# Substitutions in a minibinder against a bacterial DsrE/DsrF/DsrH-like protein

Target, a DsrE/DsrF/DsrH-like protein: MKNSILIFTTLFSFICGTQQLQAQDFNTTKNNYLILSKNIQQLKPVLLTAQSLATEDGINYGDFYVIICGKTVKDIPNNTEFKTLLEEAKFLNIKVFVCGISLKKFNITPKQLPDSIVVTENGILYGFQLTKNGFLTLTI

Starting binder: DILKFLIKQNKNLIRFTIFYFLKYKKSKSPKKRKKYAKSVKAFAKHLSPEVINYIAKYLGDDAEDFFKLLSQ

Computed backbone of the complex, before any changes:
């Protein structure tokens, strides 16, 4: 059985008339969250925050992304506490990204990062792209 | 078919439910157990019986404790 919460649509363009298109636009029906951070020590309170948001939102709880930028990336290699938090994040489907510009600036290679981290070429740009797609965004 | 859709739509909430139930099972602290149990109930109340049964199947031998927790 095909469930259609509607494949989304549409629109408005109308102005003179109407026929409308209906585009279809489908704003997100779920709350998606983004944290930008320059401090990997914040991952633990971020995970606690995700728990609280999932409690509040229930079925409306969507995706939770974290982007890490800045010199804090130097603290990721060989960091067993952070790796443990990343394993919890992975279980909860909380996606952790690291800014490629920061990695290059601080001479960290992707091989030095735990496997669950995704490198995004420009973390600031990706943050704006996610925000434009409706992610509820905070910087901490 | 509809179960597969519900699982996909609630994938993250299902993961939170399972994660905090497992923390509840491992914890010896009465305060933490009460907190985790409250979280599990808050997540699960949004899930249909079919999804609850899916979680119980995933939990295997722990399913009885899971249902007991939800009934409190």
């Amino acid at each position: 059985m095909k469930n259609s919460i509607l494949i989304f649509t549409t629109l408005f363009s109308f102005i003179c008339g109407t026929q409308q298109l209906q585009a279809q636009d489908f704003n997100t029906t779920k709350n998606n969250y983004l944290i930008l951070s320059k401090n990997i020590q914040q991952l633990k309170p971020v995970l606690l925050t995700a728990q609280s948001l999932a409690t509040e939102d229930g079925i409306n709880y969507g995706d939770f992304y974290v982007i890490i930028c800045g010199k804090t990336v130097k603290d990721i290699p060989n960091n067993t506490e952070f790796k443990t938090l990343l394993e919890e994040a992975k279980f909860l489907n909380i996606k952790v990204f690291v800014c490629g510009i920061s990695l290059k600036k601080f001479n960290i290679t992707p091989k030095q990062l735990p496997d669950s981290i995704v490198v995004t070429e420009n973390g600031i740009l990706y943050g704006f792209q996610l925000t434009k797609n409706g992610f509820l965004t905070l910087t901490i | 078919d509809i179960l597969k859709f519900l699982i996909k739509q609630n994938k993250n909430l299902i993961r939170f439910t399972i994660f905090y139930f497992l923390k509840y099972k491992k914890s010896k602290s009465p305060k933490k157990r009460k907190k985790y149990a409250k979280s599990v109930k808050a997540f699960a109340k949004h899930l249909s019986p079919e999804v609850i049964n899916y979680i119980a199947k995933y939990l295997g031998d722990d399913a009885e404790d899971f249902f007991k927790l939800l009934s409190q």

All structures and changes in binding described here are computed, not measured.

## Helices 1 and 2

The first variant is N12H+F19W+F43L. In helix 1 of the binder, N12 rests against target Y61 and N93 and hydrogen-bonds to D63, N93 and the G62 backbone, while F19 lies against target E88, F91 and L92. In helix 2, F43 covers target A54 and T55.

The variant is predicted to bind more tightly and becomes the incumbent. H12 keeps the bonds to G62 and D63, L43 covers the same patch as before, and W19 adds a hydrogen bond to E88, which phenylalanine cannot make. Binder Y20 and S39 lose their bonds to target Q51. The indole may help, but no substitution can be credited individually.

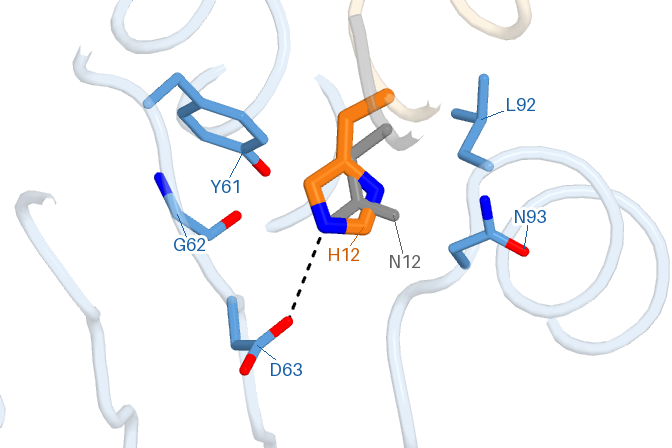
N12H near target Y61, G62, D63 and N93, with the old side chain gray, the new one orange and target residues blue. These views use one predicted model apiece and draw its polar contacts as dashes; the text follows the consensus of the predictions, so the two can differ.

H46Q replaces a helix 2 histidine that, in the incumbent, leans on target G58 and hydrogen-bonds to the backbone of target T55. Predicted binding is reduced. Glutamine still meets G58 but bonds to the target's I59 backbone instead, apparently an inadequate exchange.

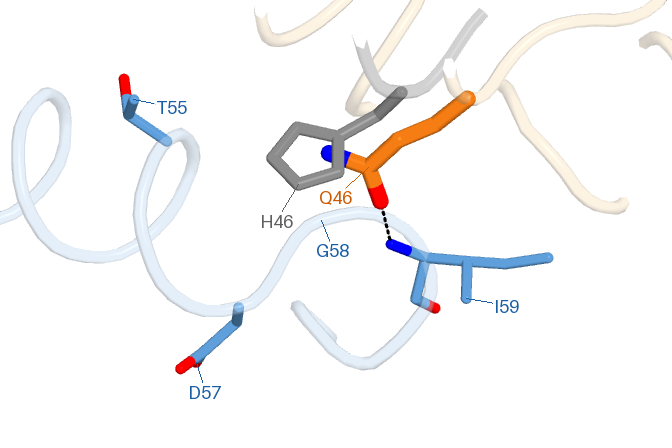
H46Q with target T55, D57, G58 and I59.

H46Y puts a larger ring in place of the same histidine, beside target T55 and G58. This variant is predicted to bind more weakly. Tyrosine reaches target G58 and I59 without bonding to T55, so an aromatic ring alone seems insufficient.

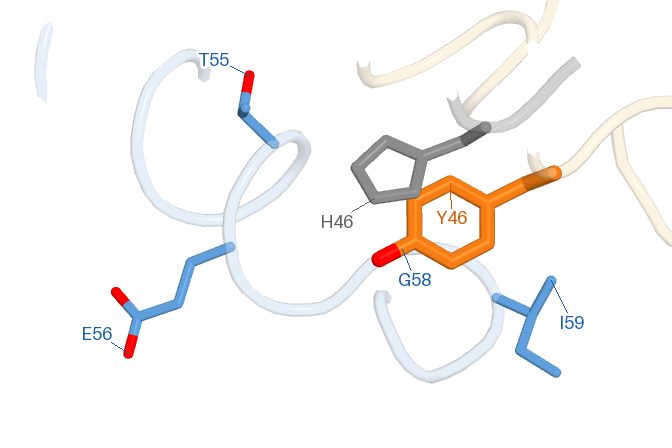
H46Y with target T55, E56, G58 and I59.

F16W enlarges the helix 1 residue nestled among target A50, Q51, A54, Y61 and L92. It is predicted to impair binding severely. Tryptophan loses Y61 while keeping the other neighbors, which suggests that the indole is too bulky to settle into this mostly hydrophobic pocket as phenylalanine does.

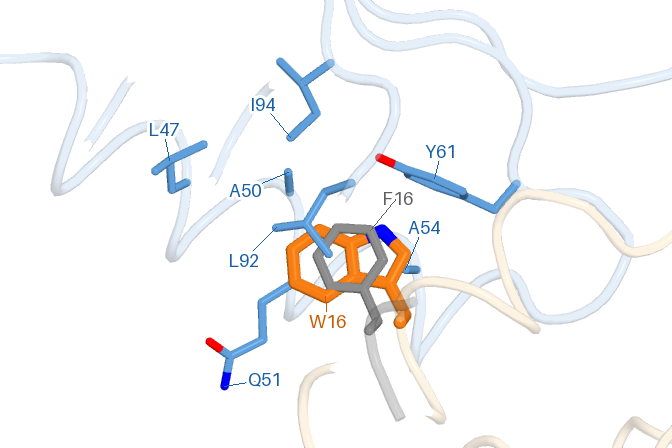
F16W among target A50, Q51, A54, Y61 and L92.

H46T swaps the ring that meets target T55 and G58 for a short, branched side chain. Predicted binding is greatly reduced. Threonine makes no lasting contact with the target, probably because it cannot reach, and a regained bond from binder R15 to the target's F91 backbone does not compensate.

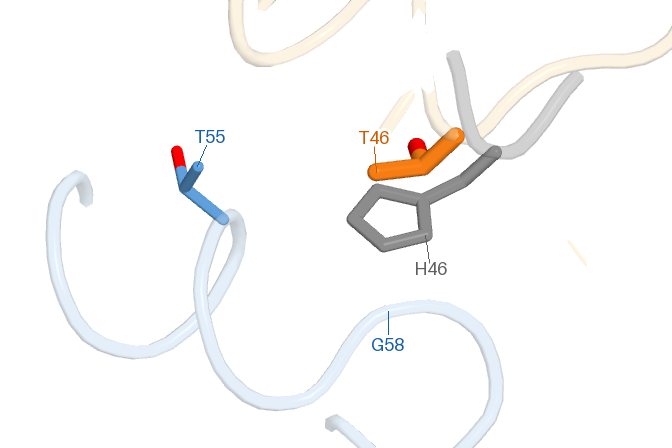
H46T with target T55 and G58.

F16Y adds a hydroxyl to the ring in the pocket formed by target A50, Q51, A54, Y61 and L92. Predicted binding is essentially unchanged, so F16 stays. Tyrosine keeps all those neighbors and hydrogen-bonds to Y61, and binder W19 gains a bond to Q51. Meanwhile, binder L13 and L43 leave A54, and H46 loses its bond to T55. The gains and losses may cancel.

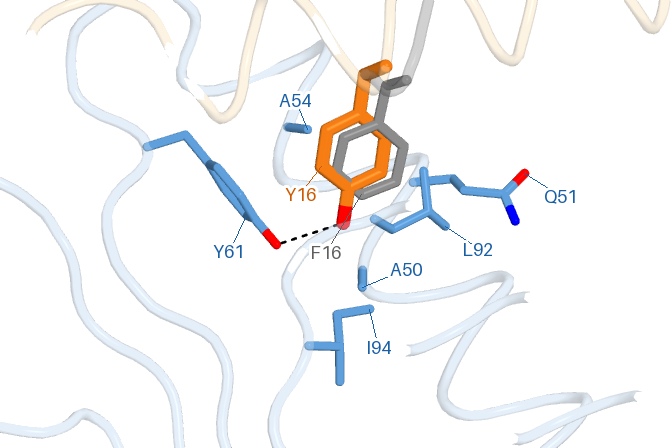
F16Y among target A50, Q51, A54, Y61 and L92.

## Helix 4, helix 2 and the N-terminal end

F67L changes a helix 4 residue that has no persistent contact with the target. The substitution is predicted to improve binding and is carried forward. Leucine stays clear of the target too, so the contacts do not explain the gain. An effect on the binder's own packing is possible.

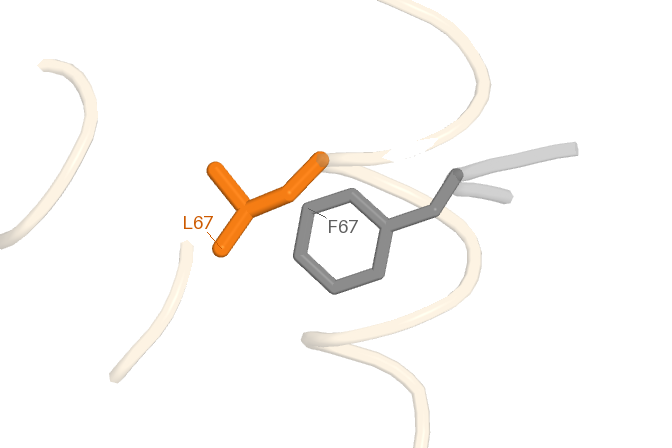
F67L, with no target residue close enough to draw.

H46Q returns on this new incumbent, where the histidine still engages target T55 and G58. The variant is predicted to bind much more weakly. Glutamine again bonds to the target's I59 backbone, but now loses G58 as well as T55. Binder W19 also loses its bond to target E88, so the disturbance may spread across the interface.

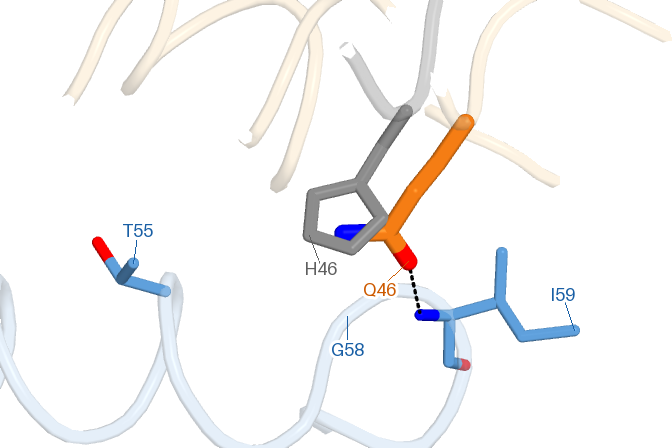
H46Q in the L67 background, with target T55, G58 and I59.

Y36H alters a helix 2 residue that does not consistently touch the target. Predicted binding stays about the same, and Y36 is retained. Histidine makes no regular contact either, which fits a position with little direct role in recognition.

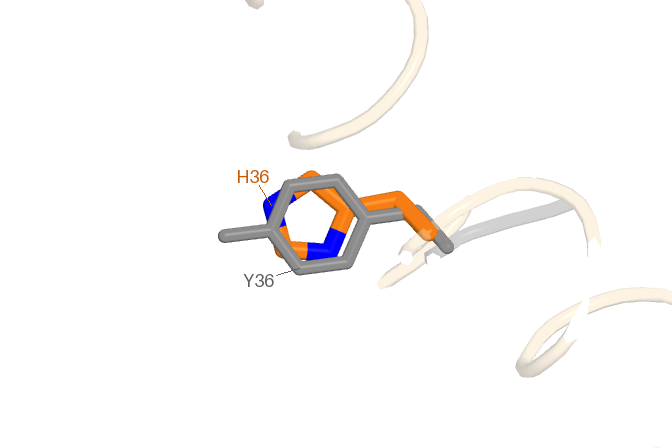
Y36H, with no target residue within drawing range.

H46Y is also retried with L67 present, again replacing the histidine at target T55 and G58. Predicted binding is sharply reduced. Tyrosine lies against G58 and I59 as before, and the bond from binder W19 to target E88 disappears. Its hydroxyl is probably too far out to substitute for a histidine ring nitrogen at the T55 backbone.

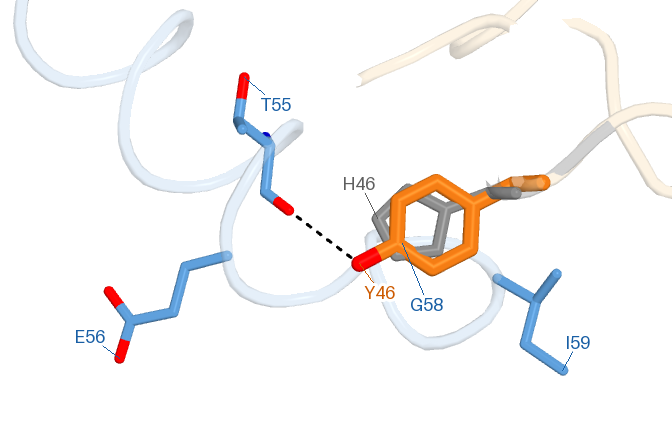
H46Y in the L67 background, with target T55, E56, G58 and I59.

D1V+N10I+S39K changes three peripheral binder residues. D1, at the N-terminus, makes no sustained contact, N10 in helix 1 grazes target I59, and S39 in helix 2 just brushes target Q51. Together they are predicted to impair binding greatly. The variant cannot be placed reliably on the target, so neither its contacts nor the responsible substitution can be identified.

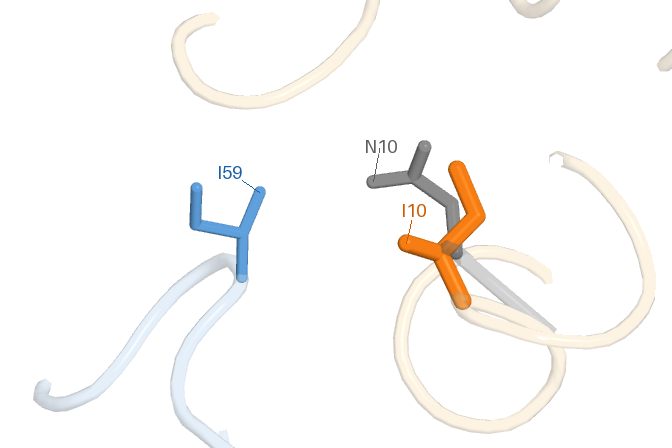
N10I beside target I59.

## Around target Q51, G58 and F91

Y20H shrinks the helix 1 ring that rests against target Q51. The variant is predicted to bind more weakly. Histidine still lies against Q51, and binder S39 regains its hydrogen bond to that residue, but binder W19 loses its bond to target E88. That loss may outweigh the gain.

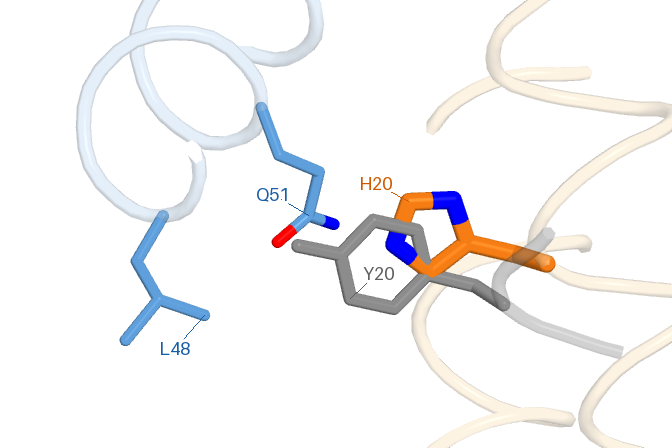
Y20H with target L48 and Q51.

Y20T removes the ring beside target Q51 altogether. Predicted binding is improved, making this the incumbent. Threonine hydrogen-bonds to Q51, binder W19 now reaches target L47 and Q51, and binder K23 forms a salt bridge with target E88. Binder H12 gives up its bond to target D63, and W19 no longer packs against E88, though it still bonds to it. A small polar side chain plausibly satisfies Q51 while leaving the tryptophan room that neither tyrosine nor histidine allows.

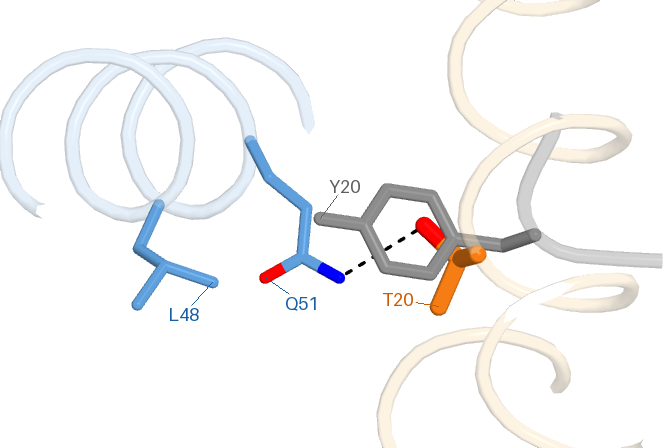
Y20T with target L48 and Q51.

H46L offers a purely hydrophobic replacement for the histidine at target T55 and G58. It is predicted to impair binding substantially. Leucine only skims those residues and cannot hydrogen-bond to the backbone, while a new contact between binder Y36 and target L48 does not make up the difference. As with glutamine, tyrosine and threonine, the likely problem is failing to match both histidine's fit and its bonding geometry.

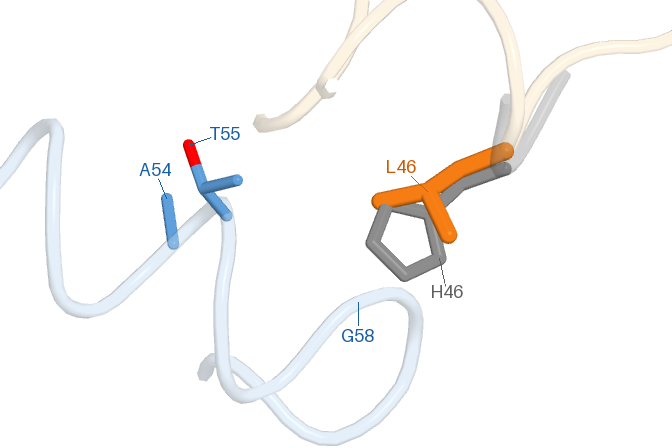
H46L with target A54, T55 and G58.

Y58F removes the hydroxyl from a binder tyrosine in helix 3 that lightly touches target F91. There is no appreciable change in predicted binding, and the tyrosine stays. Phenylalanine makes the same glancing contact, so the hydroxyl appears to contribute little.

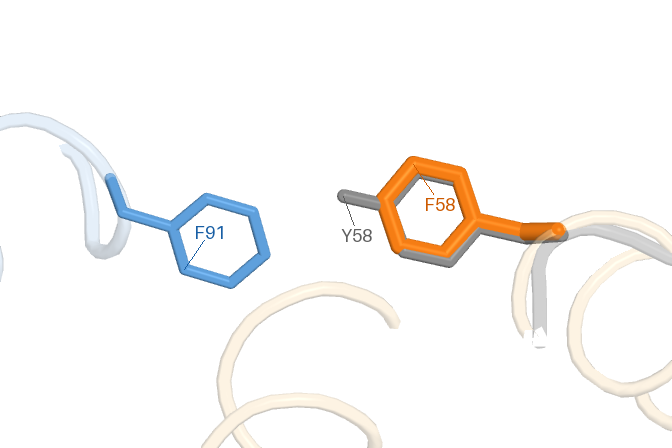
Binder Y58F beside target F91.

F16E puts a carboxylate where the ring sits among target A50, Q51, A54, Y61 and L92. This variant is predicted to bind far more weakly, and no trustworthy bound arrangement emerges. Glutamate would presumably sacrifice the aromatic packing and bury a charge with no positive partner.

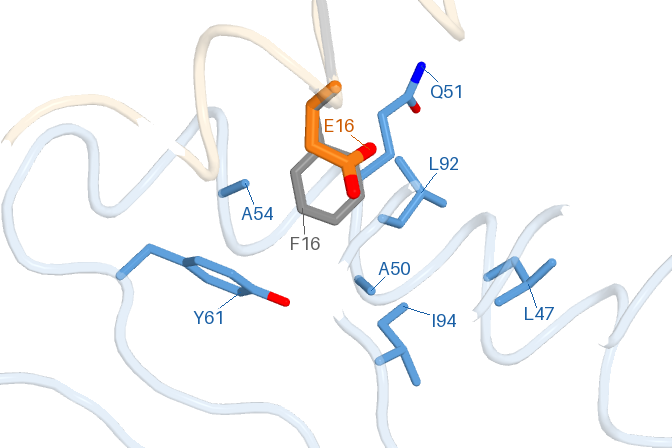
F16E overlaid on the incumbent's pose, among target A50, Q51, A54, Y61 and L92.

W19Y changes the helix 1 residue that spans target L47, Q51, F91 and L92 and hydrogen-bonds to E88. Predicted binding is reduced. Tyrosine keeps the bond and sits against E88, F91 and L92, but no longer reaches L47 or Q51. The hydrogen bond alone is therefore not enough, and the indole's breadth probably matters.

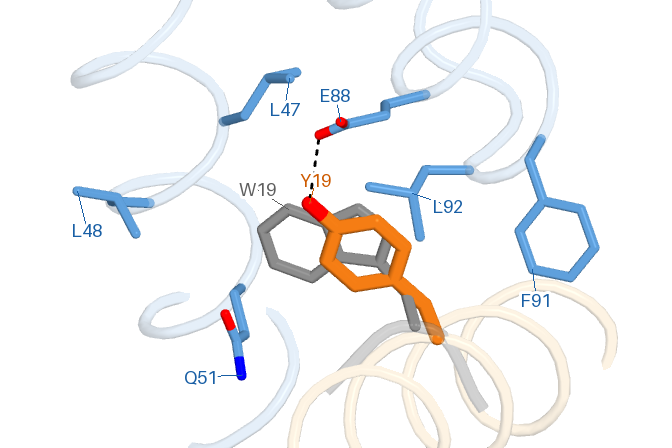
W19Y with target L47, Q51, E88, F91 and L92.

## The whole interface

The best design carries N12H+F19W+Y20T+F43L+F67L. It is predicted to bind much more tightly than the starting binder, and its interface is modelled with confidence.

Final binder: DILKFLIKQNKHLIRFTIWTFLKYKKSKSPKKRKKYAKSVKALAKHLSPEVINYIAKYLGDDAEDFLKLLSQ

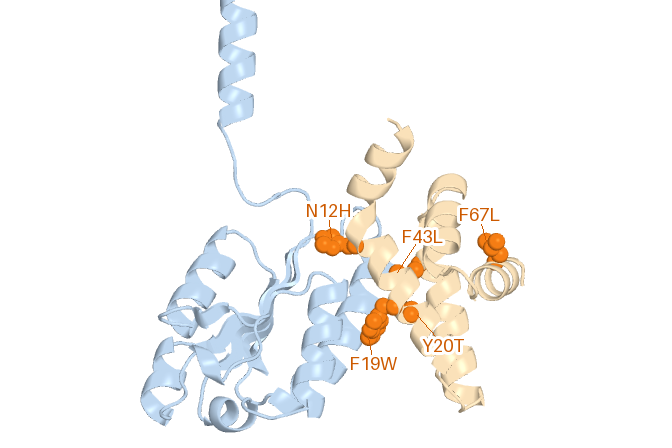
The final complex, with the target pale blue, the binder pale orange and side chains that differ from the start as orange spheres.

The predictions favor a binder whose helix 1 presents two aromatic anchors. Position 16 needs a single ring, phenylalanine or tyrosine, in the pocket of target A50, Q51, A54, Y61 and L92. Position 19 favors tryptophan, which stretches from target L47 to F91 and L92 while bonding to E88. Next to it, a small polar T20 suits target Q51, and K23 pairs with target E88. On helix 2, histidine at position 46 outperforms every replacement tried, fitting against target G58 and bonding to the T55 backbone.

The supporting residues are less well tested. Binder H12 meets target Y61, G62 and N93, and L43 covers target A54 and T55, but both arrived together with W19. Binder L13, against target A54 and G58, and R15 and I18, against target F91, were never varied. L67 is favored for reasons the interface does not reveal.

The predictions argue against tryptophan or glutamate at binder position 16, tyrosine at 19, a ring at 20, giving up H46, and the combination D1V+N10I+S39K.